# Minibinder design against a Bacillaceae single-stranded DNA-binding protein

The target is a single-stranded DNA-binding protein from Bacillaceae.

Target sequence: MLEQNGFNKTFQRNLICGYLAKDPDLKFLPDGKAVCNFGLVVNRGNGKGADYIPSVAWESKARAIADNCVKGSLIMIEGNIRSSKFKDSEDRDQFQLQFEVAGGNGLLIFMNNKKDISNSNESEGDSN

Starting binder: SNNFIIIVEKIGEDENGDPTYDVVVENENPEIAELVKRILLRLLKLIKDRILAAALLFRILRVARTVEDFRRFLEAAERGDLDEVERIIEELQ

A model of the two together, with the target as the first chain:
Amino acid sequence: MLEQNGFNKTFQRNLICGYLAKDPDLKFLPDGKAVCNFGLVVNRGNGKGADYIPSVAWESKARAIADNCVKGSLIMIEGNIRSSKFKDSEDRDQFQLQFEVAGGNGLLIFMNNKKDISNSNESEGDSN
Amino acid sequence: SNNFIIIVEKIGEDENGDPTYDVVVENENPEIAELVKRILLRLLKLIKDRILAAALLFRILRVARTVEDFRRFLEAAERGDLDEVERIIEELQ
């Protein structure tokens, strides 16, 4: 695909699977566009800790995440790593990376839903 | 690639203690949605690890383009022939 155009077009192809760090935060912009901010916890394996990945979804994917996830829900998402610039409380330029769920073509799989969290209250943590 | 929203919910266990699932697939093409649902249900039964089954489905979704591609994967999964699933992925890459 890229090799045939005479231009070097860069690209991303990303898939991550993780647990929601907290309940999804669905909001609506003034123009009515839905946005869902959430964080994913992705384990590194072999007990070597986890990464927290700030994430965002738009429109139908935002609504789907808000409707189907709570803290601890397991999801697999296809998307893109995006950088953004903002000012902190001291008016300094800051940069952050965020995982943006693919809005059009892409995979979104919910492997837990809002109900699954309530079933874990049996105090059987290390056996589950 | 296609746009998929998929919900996998554990609903119980079968007589062998293996998990059973309900799967909903959303895609603009209802025939593809149904084929993908059936493929994933079969992969979940064969692999018994929902993350690994979903990861294999992702690899399928990266290469399958036509209804016939999805039918080939479904036929292989229904036979329990995961080696054939891998061969089809390699062929379509």

Every structure and outcome here is a computed view of the interface, not a laboratory measurement.

## 1. A54I

A54I is likely to be very detrimental to binding, relative to the starting design. The binder's A54, in helix 2, rests against target M76. Isoleucine keeps that contact and reaches target I109 and M111, but binder V8 and R50 lose their packing against M111. The branched side chain probably crowds a space that suits a methyl group.

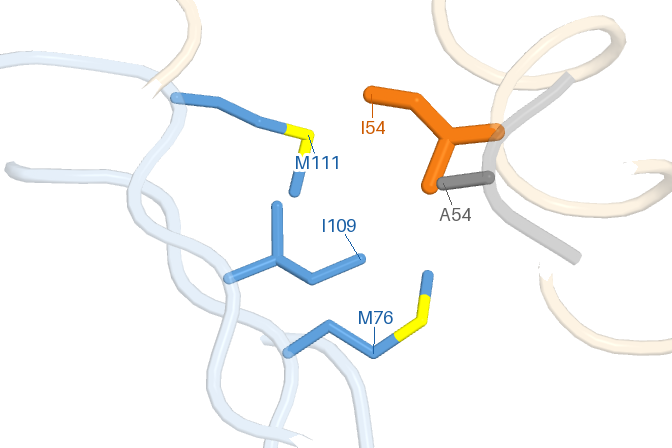
A54I beside target M76, I109 and M111, with the old side chain gray, the new one orange and target residues blue. Throughout, dashed lines are the polar contacts of just the one model drawn; only those that persist from model to model count as bonds in the text.

## 2. I5R

Against the running best, still the starting design, I5R is predicted to bind far worse. In the binder's first strand, I5 lies against target K61, L108 and F110. Arginine trades K61 for A64, while binder N3 loses its hydrogen bond to K61, and binder N2 and F4 lose their backbone bonds to target G106. A positive charge near a lysine and a greasy patch plausibly loosens this end of the strand.

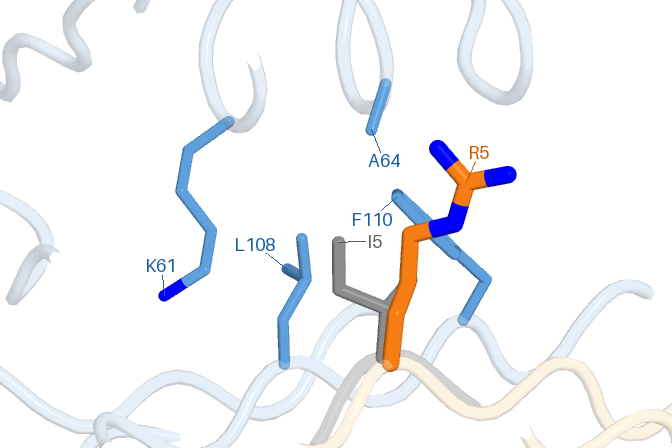
I5R with target K61, A64, L108 and F110.

## 3. A55E

With A55E, the modelled association with the target seems to improve. This helix 2 position only grazes target M76, before and after, so its own contacts do not explain the gain. Elsewhere, binder R50 gains a hydrogen bond to target N113 and binder L61 meets target L107, suggesting an indirect effect. A55E is carried forward.

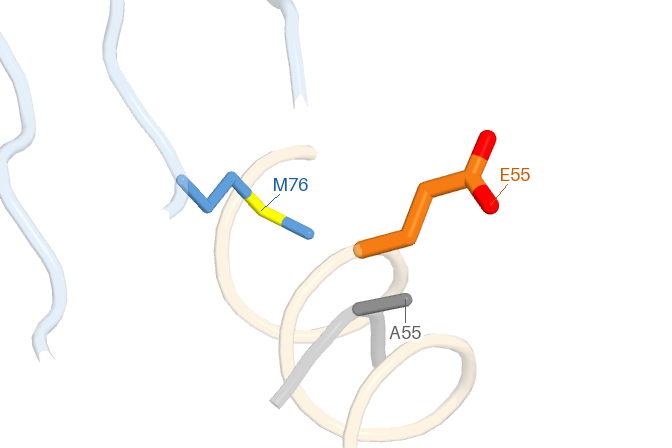
A55E with target M76.

## 4. N3D + K10P

The N3D + K10P variant, set against the running best, is a stronger predicted binder. In the binder's opening loop, aspartate turns a hydrogen bond with target K61 into a salt bridge and bonds to the backbone of target N105 and G106. In strand 1, proline gives up a backbone bond to target N112 but nestles against N112, N113, K114 and I117. Binder E13 also forms a salt bridge with K114.

Either swap could account for the gain, and both join A55E in the running best.

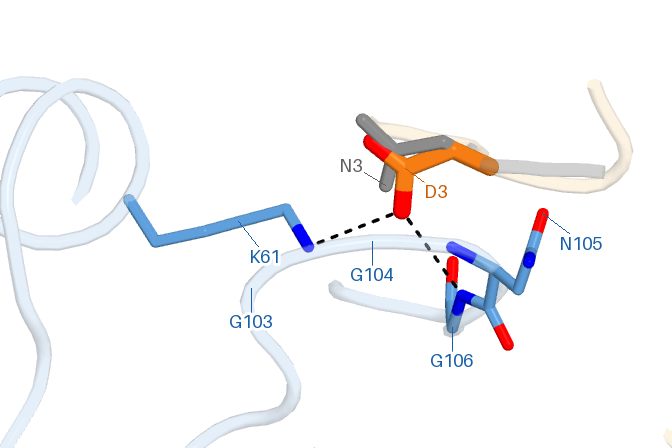
N3D with target K61 and G103 through G106.

## 5. F58L

F58L is likely to be detrimental to binding, relative to the running best. From helix 2, the binder's phenylalanine spans target L15, E78 and L107. Leucine loses these and touches target M76 instead. Hydrophobicity alone appears insufficient here, perhaps because the patch needs the reach and breadth of a ring.

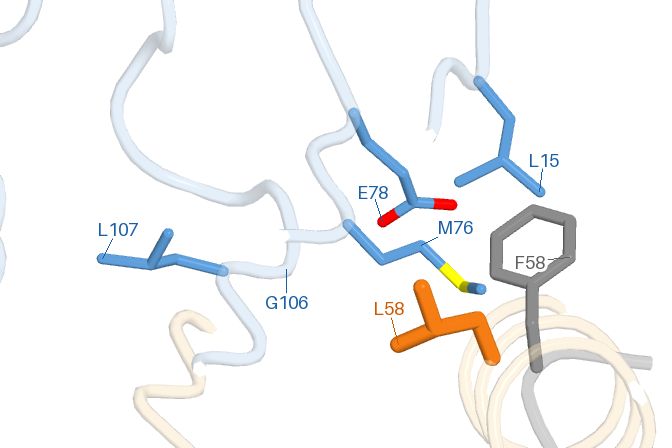
F58L with target L15, M76, E78, G106 and L107.

## 6. D3H + I11F

Compared with the running best, D3H + I11F comes out worse in prediction. Histidine loses the salt bridge to target K61 and the bonds to N105 and G106, bonding instead to the target backbone at G104. Binder position 11, in strand 1, makes no lasting contact as either residue. Removing the negative charge is the simpler explanation, although I11F may contribute.

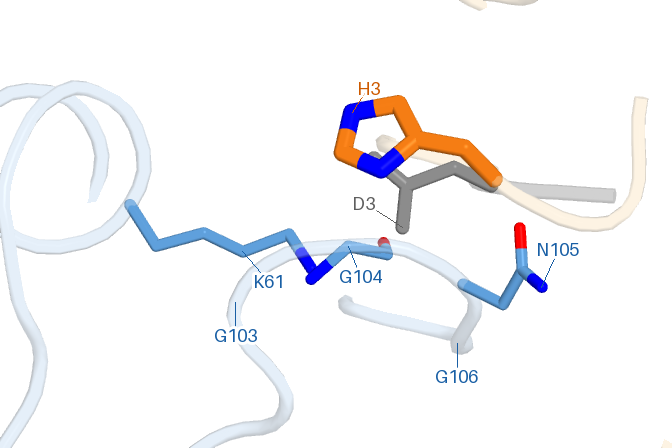
D3H with target K61 and G103 through G106.

## 7. P10M + E55Q

With P10M + E55Q, the predicted association seems to hold. Methionine restores the backbone bond to target N112 and touches N113, but leaves K114 and I117. Glutamine, like glutamate, only brushes target M76. Neither the proline nor the charge at binder position 55 looks essential, though the swaps could offset each other. The running best is unchanged.

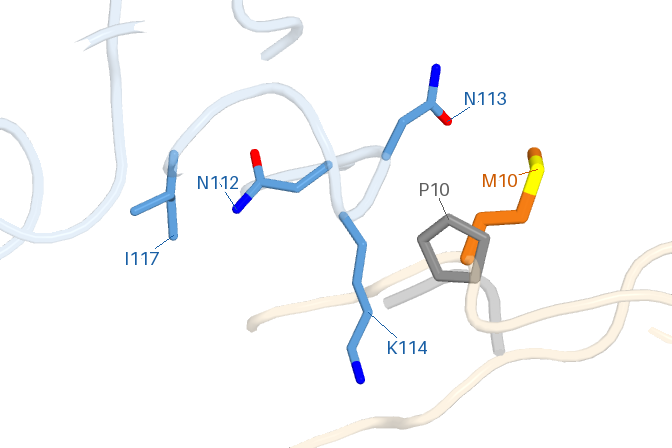
P10M with target N112, N113, K114 and I117.

## 8. I7L

The I7L variant is predicted to bind about as well as the running best. In strand 1, isoleucine lightly touches target N68, F110 and N112, whereas leucine sits more firmly against N68 and F110. Binder E9 and P10 meanwhile lose target I117, and the binder's E13 loses its salt bridge. Either aliphatic shape seems acceptable, and I7 stays.

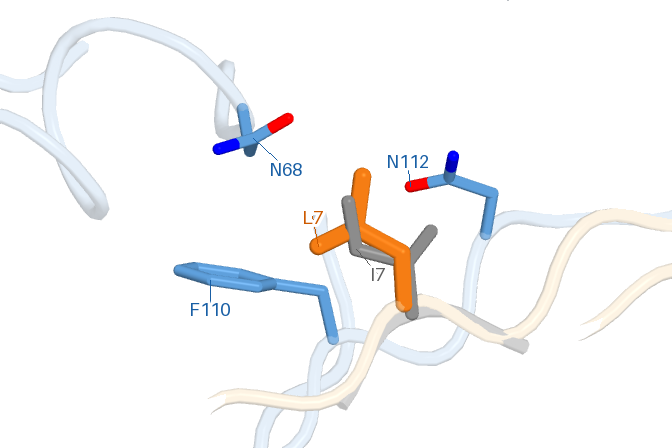
I7L with target N68, F110 and N112.

## 9. E9L + R50Q

E9L + R50Q is likely to be neutral for binding, relative to the running best. In strand 1, leucine replaces contacts with target N112 and I117 by packing against M111. In helix 2, glutamine drops arginine's hydrogen bonds to the target backbone at M111 and N112 and lies against F110. The binder settles differently, with its F4 gaining backbone pairing to target L107 and losing it to G106. New contacts may compensate for the old, and neither swap is kept.

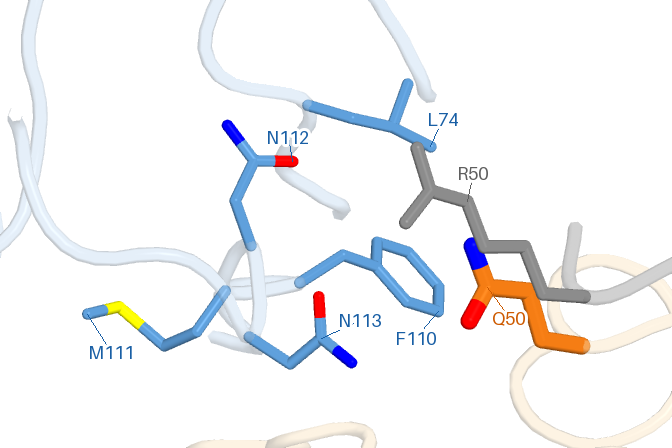
R50Q with target L74 and F110 through N113.

## 10. R50P

For R50P versus the running best, the computed outcome is about even. Proline loses arginine's bonds to target M111 and N112 and only skims F110. The binder again moves, its F4 and I6 now pairing with the backbone of target L107. R50 stays, but its bonds appear dispensable when the strand can find another arrangement.

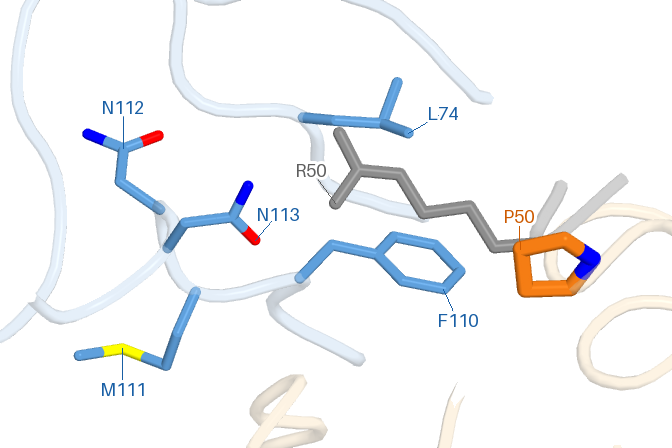
R50P with target L74 and F110 through N113.

## 11. V8P + L61A

With V8P + L61A, the predicted association deteriorates sharply. Binder V8 pairs with the target backbone at F110 and N112 and leans on M111. Proline, which has no amide hydrogen to donate, loses that pairing and merely rests against target I109 and F110. In helix 2, shortening binder L61 removes its contact with target L107. Broken strand pairing is a plausible cause, but the swaps cannot be separated.

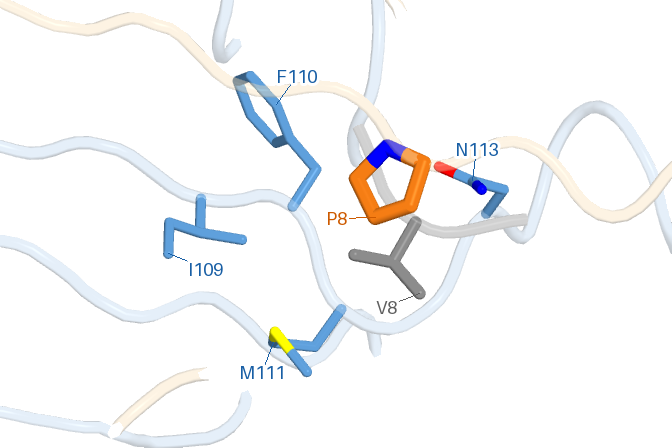
V8P with target I109, F110, M111 and N113.

## 12. E13R

The E13R variant, set against the running best, is an equivalent predicted binder. Reversing this charge in strand 1 removes the salt bridge with target K114, and arginine finds no stable partner. That bridge probably contributes little, as is common for exposed ion pairs. E13 is retained.

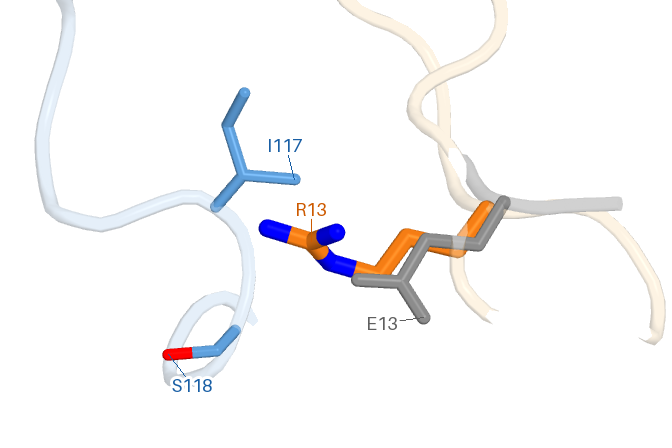
E13R with target I117 and S118, the old binder laid onto the new pose.

## 13. R50K + A54I

R50K + A54I is likely to be very detrimental to binding, relative to the running best. Lysine still touches target M111 but loses arginine's hydrogen bonds to the target backbone. Isoleucine again extends beyond target M76 to I109 and M111. Since A54I alone does comparable harm and other swaps at binder position 50 are tolerated, bulk at position 54 is the likelier cause.

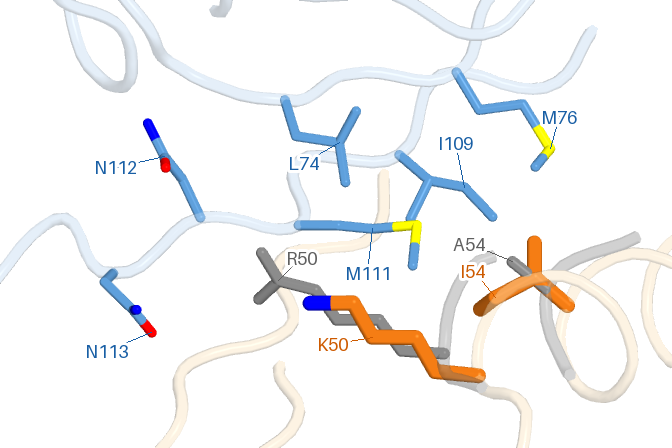
R50K + A54I with target L74, M76, I109, M111, N112 and N113.

## 14. P10F + A54V

Measured against the running best in the model, P10F + A54V fares worse. Phenylalanine behaves like the earlier methionine, bonding to the backbone of target N112 and touching N113 while leaving K114 and I117. Valine adds target I109 to the M76 contact. Because the same contact changes at binder position 10 were tolerated before, suspicion falls on crowding by valine, though this pair does not prove it.

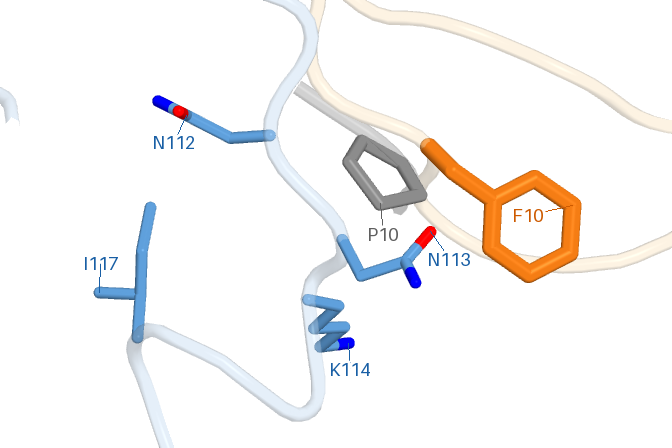
P10F with target N112, N113, K114 and I117.

## 15. I5M + I11V

With I5M + I11V, the modelled association seems to hold. Methionine keeps target L108 and F110 and trades K61 for A64, while binder position 11 stays off the interface. Arginine made the same trade with a far poorer result, which points to its charge rather than the lost K61 packing. Neither swap is adopted.

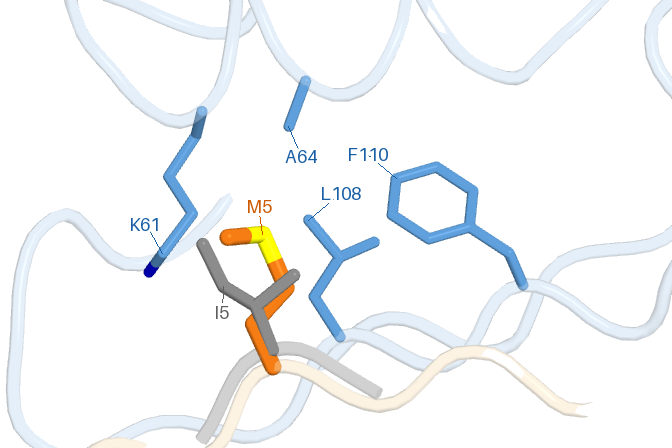
I5M with target K61, A64, L108 and F110.

## 16. R50G + A54R

The R50G + A54R variant is a far weaker predicted binder than the running best. Glycine gives up the target contacts at binder position 50 and may destabilize helix 2. Arginine at 54 pushes a long, charged side chain against target M76, I109 and M111, and binder F4 loses its backbone pairing with target L108. The result fits crowding at position 54, although glycine may share the blame.

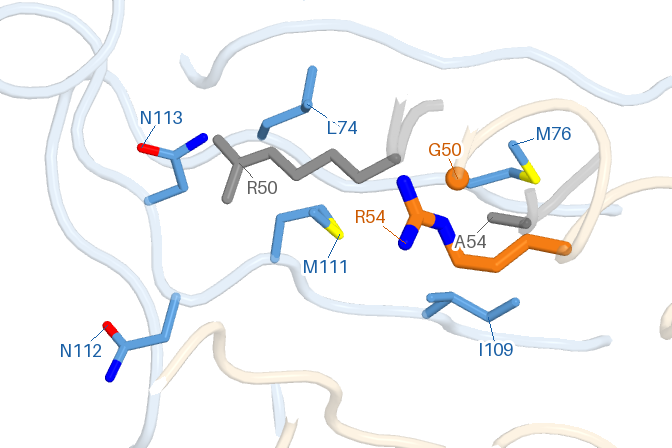
R50G + A54R with target L74, M76, I109, M111, N112 and N113.

## The best design

Variant 4, carrying N3D + K10P + A55E, is the best overall. It is predicted to bind far better than the start, with a confidently modelled interface.

Final binder: SNDFIIIVEPIGEDENGDPTYDVVVENENPEIAELVKRILLRLLKLIKDRILAAELLFRILRVARTVEDFRRFLEAAERGDLDEVERIIEELQ

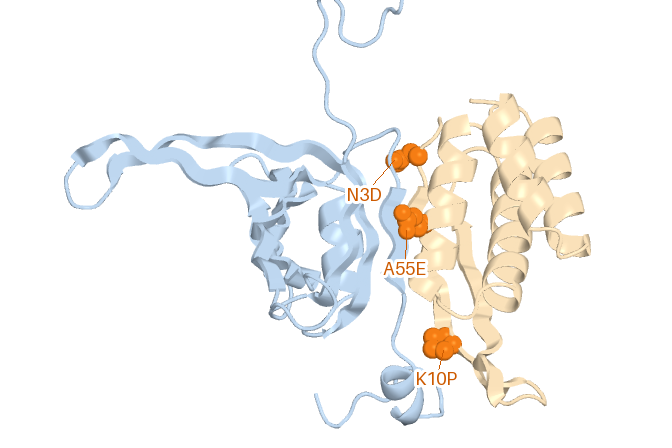
The final complex, with the target pale blue, the binder pale orange and side chains that differ from the start as orange spheres.

## What the target wants

The predictions favor a binder strand whose positions 4, 6 and 8 pair with the target backbone from G106 to N112. Along it, they favor an uncharged, hydrophobic side chain at binder position 5, against target L108 and F110, and accept isoleucine or leucine at 7. Aspartate at 3, facing target K61, and proline at 10 help as a pair, though the proline looks replaceable.

On binder helix 2, they favor a small alanine at 54 against target M76 and a broad aromatic ring at 58 over target L15, E78 and L107. Binder I51 and L61 add hydrophobic contacts whose separate worth is untested. Glutamate at 55 improves on alanine for unclear reasons, while binder positions 9, 13 and 50 appear more forgiving.

The predictions argue against larger side chains at binder position 54, arginine at 5 and leucine at 58. With less certainty, because these swaps came in pairs, they also discourage losing the acid at 3, placing proline at 8 and shortening the leucine at 61.